Substitutions in an antibody Fv against the ferric uptake regulator

The difficulty of this site is its mixed chemistry. The target surface is crowded with arginines (Arg12, Arg17, Arg20 and Arg22), which call for acidic or aromatic partners. Among them lie greasy residues such as Leu16, Val18 and Val66, which call for a close nonpolar fit, and the acids Glu15 and Asp58, which repel negative charge. A binder has to satisfy all three within a small area.

The target is the ferric uptake regulator, a bacterial repressor that controls iron-uptake genes. The binder is an antibody Fv, with heavy chain HC and light chain LC. Every structure and every outcome described here is computed, and none has been measured. Residues are numbered sequentially along each chain as shown, not by an antibody scheme.

Target sequence: MPSMPDYAALLRGAELRVTRPRVAVLEAVHARPHADTETIFGAVRTVLDGVSRQAVYDVLHAVTAVGLVRRIQPAGSVARYESRVGDNHHHVICRSCGAIADVDCAVGEAPCLTASDDNGFLVEEAEVIYWGLCPDCSTTQASRSKP

Starting design: VH: EVKLEESGGGLVQPGGSMKLSCAASGFTFSDYYMDWVRQSPEKGLEWVAEIDSELNNYAIHYAESVKGRFTVSRDDSKSSVYLQMNSLRAEDTGIYYCSGPDSEYWGQGTLVTVSA VL: QVVLTQSPGIMSASPGEKVTITCSASSSVKLMYWFQQKPGTSPKLWIYSTSELQSGVPARFRGSGSGTSYSLTISRMEAEDAATYYCQQRKGYGVTFGGGTKLEIK

Here is the predicted structure of the unmutated complex.
Amino acid sequence: MPSMPDYAALLRGAELRVTRPRVAVLEAVHARPHADTETIFGAVRTVLDGVSRQAVYDVLHAVTAVGLVRRIQPAGSVARYESRVGDNHHHVICRSCGAIADVDCAVGEAPCLTASDDNGFLVEEAEVIYWGLCPDCSTTQASRSKP
Amino acid sequence: EVKLEESGGGLVQPGGSMKLSCAASGFTFSDYYMDWVRQSPEKGLEWVAEIDSELNNYAIHYAESVKGRFTVSRDDSKSSVYLQMNSLRAEDTGIYYCSGPDSEYWGQGTLVTVSA
Amino acid sequence: QVVLTQSPGIMSASPGEKVTITCSASSSVKLMYWFQQKPGTSPKLWIYSTSELQSGVPARFRGSGSGTSYSLTISRMEAEDAATYYCQQRKGYGVTFGGGTKLEIK
């Protein structure tokens, strides 16, 4: 994760007040793409000794609601968070170990997949999740492959 | 559990002074700004003052209606915020609440009555 | 300062009826907050960041809007929803509230 955003400016631009827990959570999410809530809490606690889990959860909800982070929750899994927002990317998830990677959309505009029938809805976005095996898990299952 | 408890209200004559206190628990008080809000039948809910955390240099802001007469302060070691009210007027009558963290929780309030 | 005007000031609704309360801002804001207050109690945060329900708020509540026009909607009125509702904005340091909407059950 290369750059350090001005988190205070991001919060003010979303009309959120700047608080120590909010800055710490944004830093943690930026540094740890696709982290779950426990991982984010652990990271925040290294800089804010007395922070509670509830405080971290409340911040995650608030910053997600205003679009500063994106929440991903694969079926049967825990919520994950990322700071990549407002771009046209998707995710691929390992069925075996739960690893997540970003997948960029080749066409560059959201939604990059048009529904064949919108059923009368005003469609605003599409979320695509690919499921498969990560390289490590694929290699393990493929030994003596394709019986 | 977040808890806020206001105290110090009562009856005071116009021109008098009063100091309100708010004791907080259940969160890291020093990480958050704190607000005072009052409520009266005539004006409904009215924001009064705010004091920010050390992160924002303890910045203080007042509603125009109380500027120059009220002073907000905090003591992070006691997890407490205070409102010193001077030169009180009849229109300052109301229930005074403290609120935080992030204006999310409010105490039960303390009644201030300014009457001759 | 941003002036918030709520409409209506008072309304009644029958059980099961859809309720809409509006909040108009004198200038554009990005976020609106809603509080519920019942007699003898302090206000409770009900909806934050325009559309997010506070923990424990029934799913029949919805917040929406942008710019200068915001609303709180109850899809099906319940007796426990009778209360006064206030909108609030926090743009900059000029925090202001709407005048409130008293919602009564028929």

In the starting model, HC carries most of the charge pairing: Glu50 and Asp52 with target Arg17, and Asp102 with target Arg22. HC Leu55 covers target Val18, Thr19 and Arg20, while LC Lys30 and Leu31 reach target Glu15, Leu16 and Val66. This is the first template; each design below changes two residues of the template current at that point.

1. The first design combines HC Leu55Asp, in CDR-H2, with HC Asp102Gln, in CDR-H3. It is predicted to bind far more weakly, so the template stays. Leu55 lies against target Val18, Thr19 and Arg20, and Asp102 forms a salt bridge with target Arg22. The model finds no trustworthy placement for either new side chain. A plausible reason is that the pair gives up both a nonpolar contact and a charge pairing, though the two effects cannot be separated.

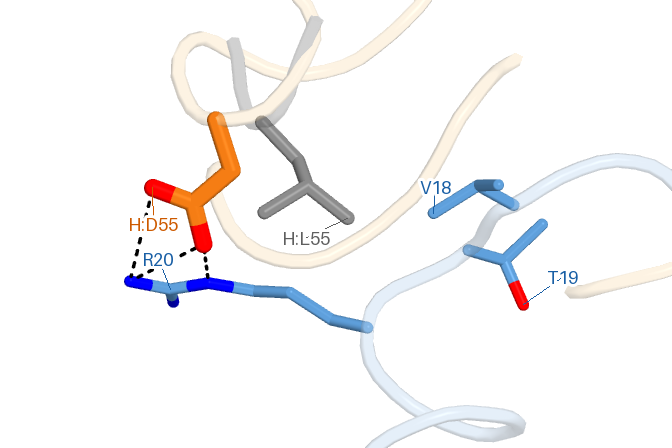
HC Leu55Asp, with the old side chain in gray, the new one in orange and target residues Val18, Thr19 and Arg20 in blue. Throughout, dashed lines are the polar contacts of just the one model drawn; the description keeps to bonds found in a majority of the models.

2. Next come HC Asp52Asn, in CDR-H2, and LC Leu31Thr, in CDR-L1. The modelled interface deteriorates badly, and the template is kept. Asp52 pairs with target Arg17, and Leu31 sits on target Leu16 and Val66. Asparagine is close to aspartate in size but has no charge, so losing the attraction to Arg17 may contribute. Threonine is also smaller and more polar than leucine, and the design does not show which change matters more.

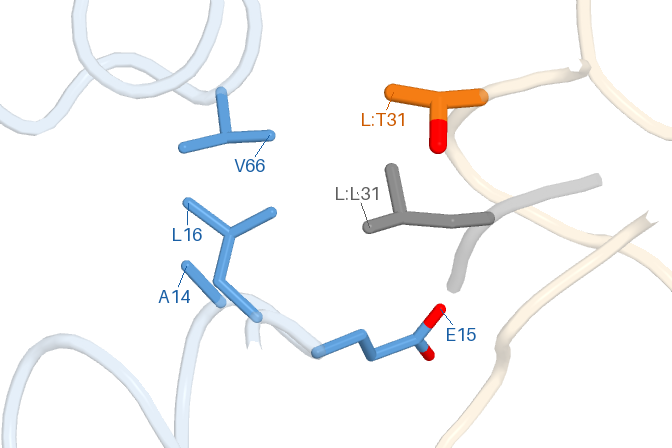
LC Leu31Thr beside target residues Ala14, Glu15, Leu16 and Val66.

3. This design joins HC Ser103Ala, in CDR-H3, to LC Lys30Leu, in CDR-L1. Predicted binding is essentially unchanged, and with no gain the template stands. Position 103 has no steady target contact with either residue. Lys30 hydrogen-bonds to the backbone of target Gly13, and its own backbone bonds to target Glu15. Leu30 instead rests on target Val66 as the binder shifts, and LC Tyr93 loses its contact with target Arg17. The new nonpolar contact probably offsets the lost polar ones.

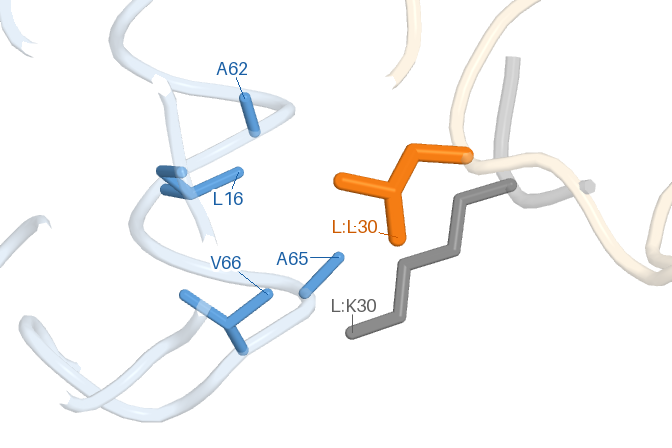
LC Lys30Leu near target residues Leu16, Ala62, Ala65 and Val66, with the old binder laid onto the new pose.

4. Here LC Lys30Arg is paired with LC Tyr48Trp, a framework position. The design falls far behind in the prediction and is dropped. Lys30 makes the Gly13 and Glu15 contacts just described, while Tyr48 only grazes target His61 and Ala62. Neither replacement settles into a reliable position. Arginine keeps the positive charge, so charge alone does not account for the loss; the extra bulk of tryptophan may be hard to fit.

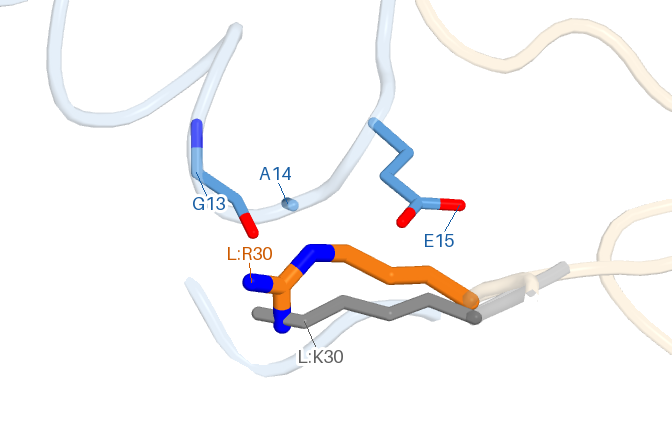
LC Lys30Arg near target residues Gly13, Ala14 and Glu15, with the variant laid onto the earlier design's pose.

5. HC Thr28Ile and HC Tyr33Val, both in CDR-H1, are tried together. The combination is predicted to be severely damaging, and the template does not change. Thr28 makes only marginal contact with target Gly50 and Val51. Tyr33 lies against target Arg17 and Thr19, a more substantial role. Valine is smaller and not aromatic, so it probably cannot cover the arginine as tyrosine does, although the isoleucine may also play a part.

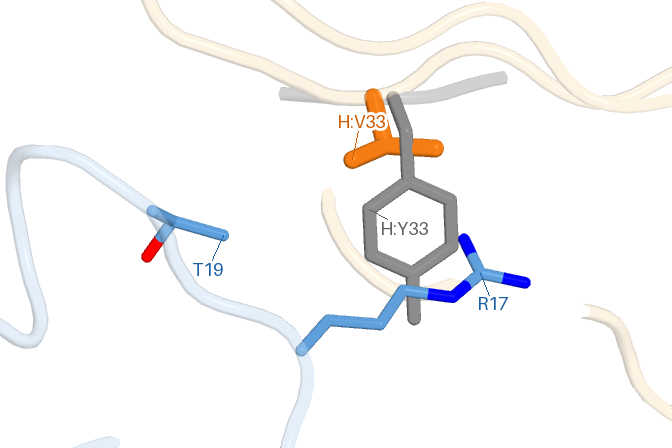
HC Tyr33Val beside target residues Arg17 and Thr19.

6. The substitutions are HC Glu54Asp, in CDR-H2, and LC Arg90Gln, in CDR-L3. This design is predicted to bind more tightly and becomes the new template. Neither original residue has a steady target contact. In the new model Asp54 forms a salt bridge with target Arg20, and Gln90 lies against target Arg17. HC Asp35 also pairs with Arg17, and HC Asp31 gains a backbone hydrogen bond with Arg20. In exchange, HC Asn56 leaves the backbone of target Val18 and LC Tyr93 leaves Arg17. Better charge matching around the arginines is the likely reason, with credit shared between the two changes.

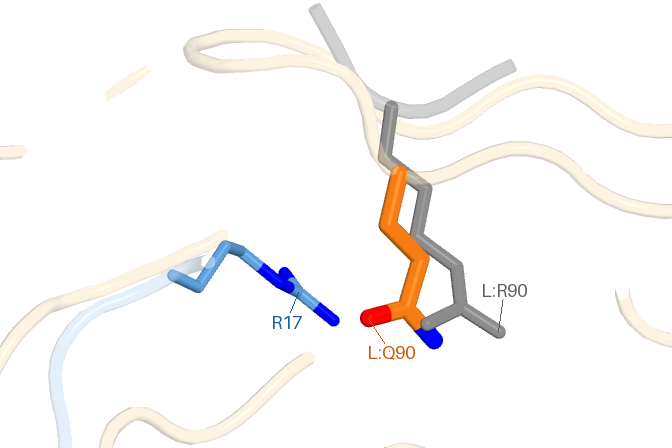
LC Arg90Gln beside target residue Arg17.

7. On the new template, HC Tyr32Ser, in CDR-H1, accompanies HC Asn56His, in CDR-H2. Predicted binding is greatly reduced, and the template is retained. Tyr32 covers target Thr19 and Pro21, and Asn56 now hydrogen-bonds to target Arg12. The model places neither substitute with any confidence. Serine is far too small to replace the tyrosine's contact surface, which may explain much of the loss, but the histidine's share is unknown.

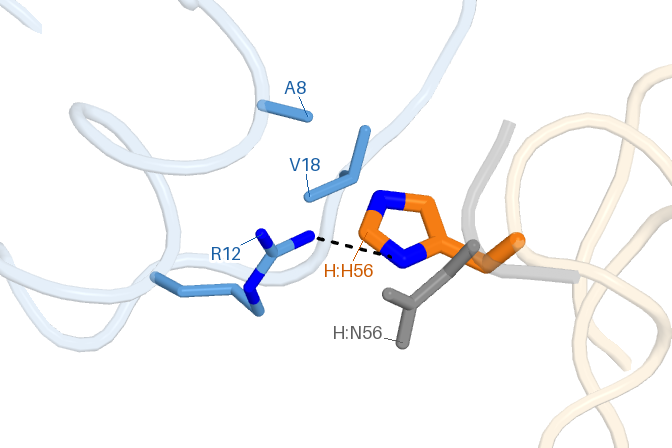
HC Asn56His near target residues Ala8, Arg12 and Val18.

8. HC Leu55Glu and LC Lys30Glu bring two acids into the interface. The design comes out far behind, leaving the template in place. Leu55 still rests on target Val18, Thr19 and Arg20, while Lys30 contacts target Glu15 and Val66. No dependable arrangement emerges for either glutamate. At position 30, a negative charge would face target Glu15, so repulsion is a reasonable suspect; the contribution from position 55 cannot be isolated.

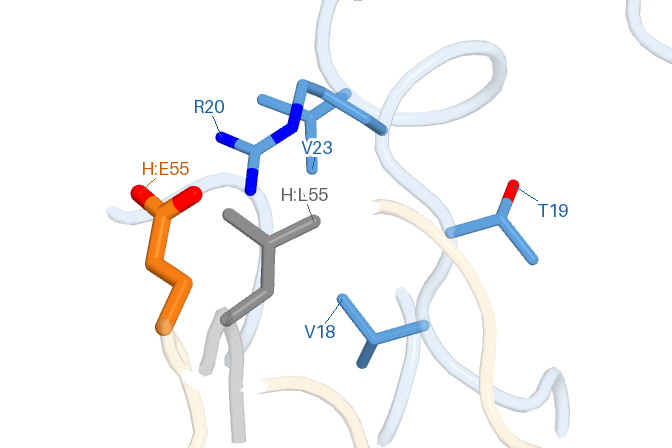
HC Leu55Glu near target residues Val18, Thr19, Arg20 and Val23, with the variant laid onto the earlier design's pose.

9. HC Leu55Lys is combined with LC Tyr48Gly. It is predicted to bind more weakly, and the template remains. Lys55 keeps contact with target Arg20 but loses Val18 and Thr19. Tyr48, which hydrogen-bonds to target Asp58 in this template, gives way to a glycine that hardly meets it. The binder shifts, and new light-chain contacts with target Ala62, Arg22 and Asp58 do not make up the difference. Placing lysine beside an arginine is probably unfavorable because both are positive.

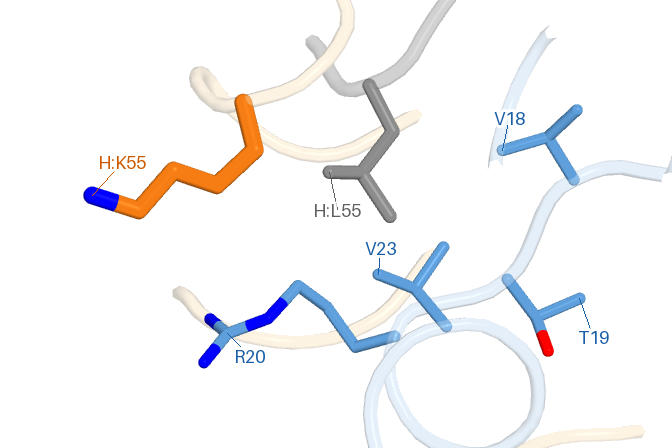
HC Leu55Lys near target residues Val18, Thr19, Arg20 and Val23.

10. HC Ser30Leu, in CDR-H1, is introduced with HC Asp102Ser, in CDR-H3. The modelled interface is much worse, so nothing is carried forward. Ser30 makes slight contact with target Arg20, whereas Asp102 holds a salt bridge with target Arg22. Serine cannot supply that charge, a likely weakness that it shares with the glutamine tried earlier. Leucine at position 30 could also contribute.

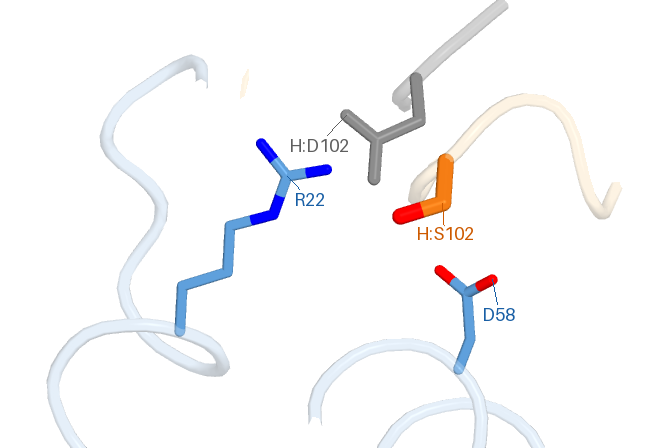
HC Asp102Ser near target residues Arg22 and Asp58.

11. Two light-chain substitutions follow: Leu31Gly, in CDR-L1, and Ser51Tyr, in CDR-L2. Together they are predicted to be highly damaging, and the template is unchanged. Leu31 lies on target Val66; Ser51 merely brushes target His61. Glycine has no side chain with which to cover the valine, which may be the main cost, but the much larger tyrosine could also disturb the fit.

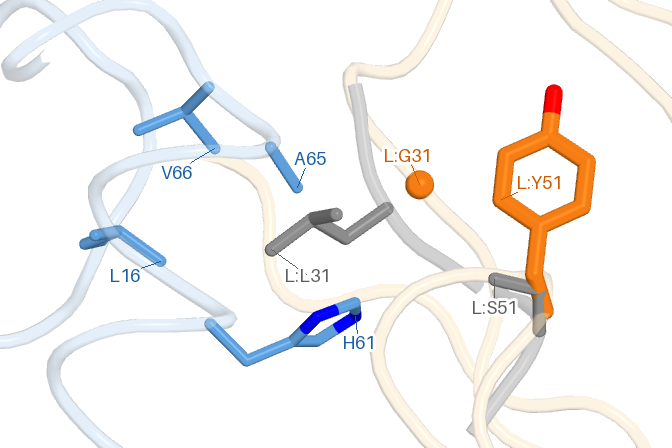
LC Leu31Gly and LC Ser51Tyr near target residues Leu16, His61, Ala65 and Val66, with the variant laid onto the earlier design's pose.

12. HC Asp31Asn, in CDR-H1, is joined by HC Leu55Phe, in CDR-H2. Predicted binding drops sharply, and the template holds. Asn31 keeps the backbone hydrogen bond and the packing with target Arg20 but loses the salt bridge. Phe55 still touches target Val18 and Arg20, exchanging Thr19 for Val23. The missing charge at position 31 is a plausible cause, although the surviving contacts do not fully explain so large a fall.

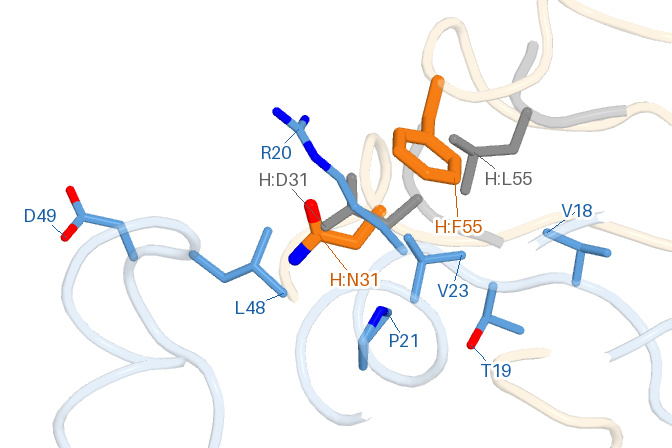
HC Leu55Phe and HC Asp31Asn near target residues Val18, Thr19, Arg20, Pro21, Val23, Leu48 and Asp49.

13. This design carries HC Ser103Phe, in CDR-H3, and LC Ser28Arg, in CDR-L1. It comes out behind in the prediction, and the template is kept. At position 103, serine and phenylalanine alike make only faint contact with target Arg17. Ser28 skims target Glu15, and Arg28 makes no lasting contact. These small differences do not explain the result.

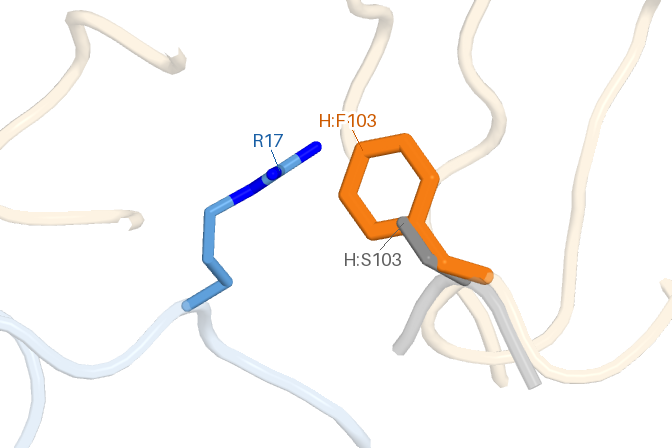
HC Ser103Phe beside target residue Arg17.

14. HC Asn56Thr, in CDR-H2, is paired with HC Glu104Ala, in CDR-H3. The pair is predicted to be advantageous, and this design replaces the template. Asn56 has been bonding to target Arg12; Thr56 gives that up and settles on target Val18. Position 104 has no steady target contact before or after. Threonine's methyl group probably suits the valine better than asparagine's polar amide does, but the alanine may share the credit.

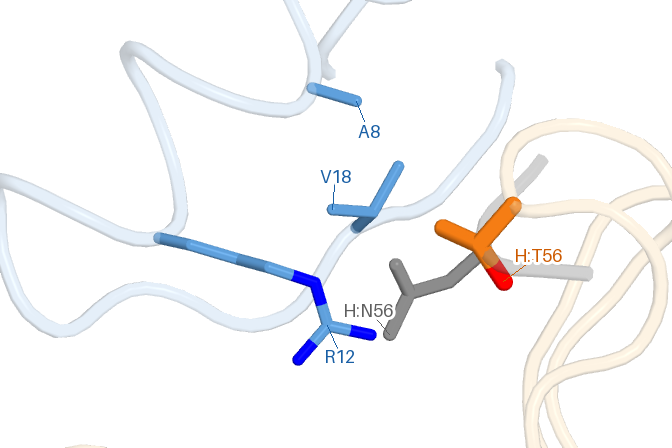
HC Asn56Thr near target residues Ala8, Arg12 and Val18.

15. HC Ser30Arg, in CDR-H1, is tested with HC Asp54Trp, in CDR-H2. The prediction is for weaker binding, and the template stays. Arg30 brings a positive charge close to target Arg20. Trp54 still lies against Arg20 but loses the salt bridge that Asp54 made, and the backbone hydrogen bond from HC Asp31 disappears as well. Less favorable charge around Arg20 is the simplest explanation, without dividing the blame between the two.

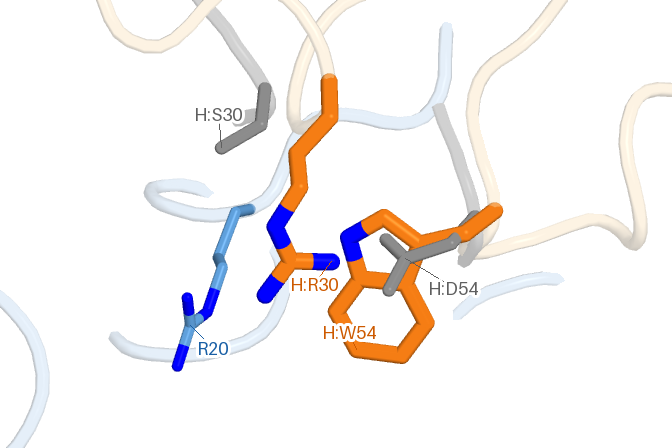
HC Asp54Trp and HC Ser30Arg near target residue Arg20.

The best design overall is therefore the one with HC Glu54Asp, Asn56Thr and Glu104Ala and LC Arg90Gln. It is predicted to bind far more tightly than the starting design, though confidence in its modelled interface is only moderate.

Final design: VH: EVKLEESGGGLVQPGGSMKLSCAASGFTFSDYYMDWVRQSPEKGLEWVAEIDSDLTNYAIHYAESVKGRFTVSRDDSKSSVYLQMNSLRAEDTGIYYCSGPDSAYWGQGTLVTVSA VL: QVVLTQSPGIMSASPGEKVTITCSASSSVKLMYWFQQKPGTSPKLWIYSTSELQSGVPARFRGSGSGTSYSLTISRMEAEDAATYYCQQQKGYGVTFGGGTKLEIK

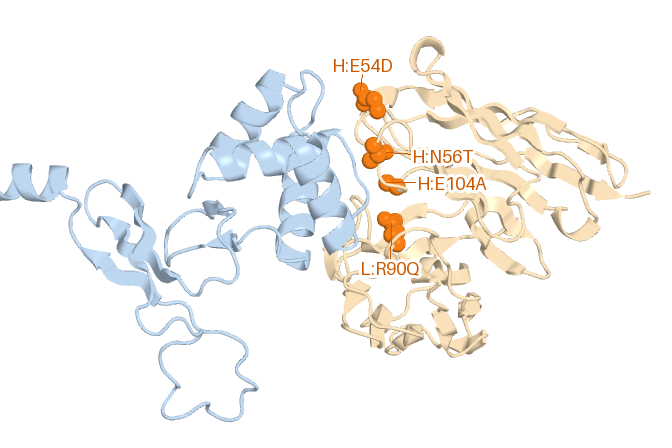
The whole final complex, with the target in pale blue, the binder in pale orange and the side chains that differ from the start as orange spheres.

What this target wants, according to the predictions, is acid placed precisely among its arginines. In the final model HC Asp31 and Asp54 pair with target Arg20, and HC Glu50 and Asp35 with Arg17. Designs without the acid at HC 31, 52, 54 or 102 all fall behind, always alongside a second change. The case for 52 and 102 is less settled, because neither makes a steady contact in the final model.

The predictions also favor tyrosine at HC 32 and 33, where the smaller residues tried came with heavy losses, and leucine at HC 55, where aspartate, glutamate, lysine and phenylalanine all did worse. Being nonpolar is apparently not enough there, though every test had a companion. Threonine is the best choice seen at HC 56.

On the light chain, leucine at 31 suits target Val66, and tyrosine at 48 outperforms the tryptophan and glycine designs. Lysine at 30 can apparently give way to leucine, whereas the arginine and glutamate designs lose badly. Glutamine at 90 belongs to a better design than arginine does.

What to avoid is added positive charge near target Arg20, acid facing target Glu15, and small or polar replacements where the binder covers greasy surface. Since substitutions came in pairs, each of these lessons is a strong hint rather than an isolated effect.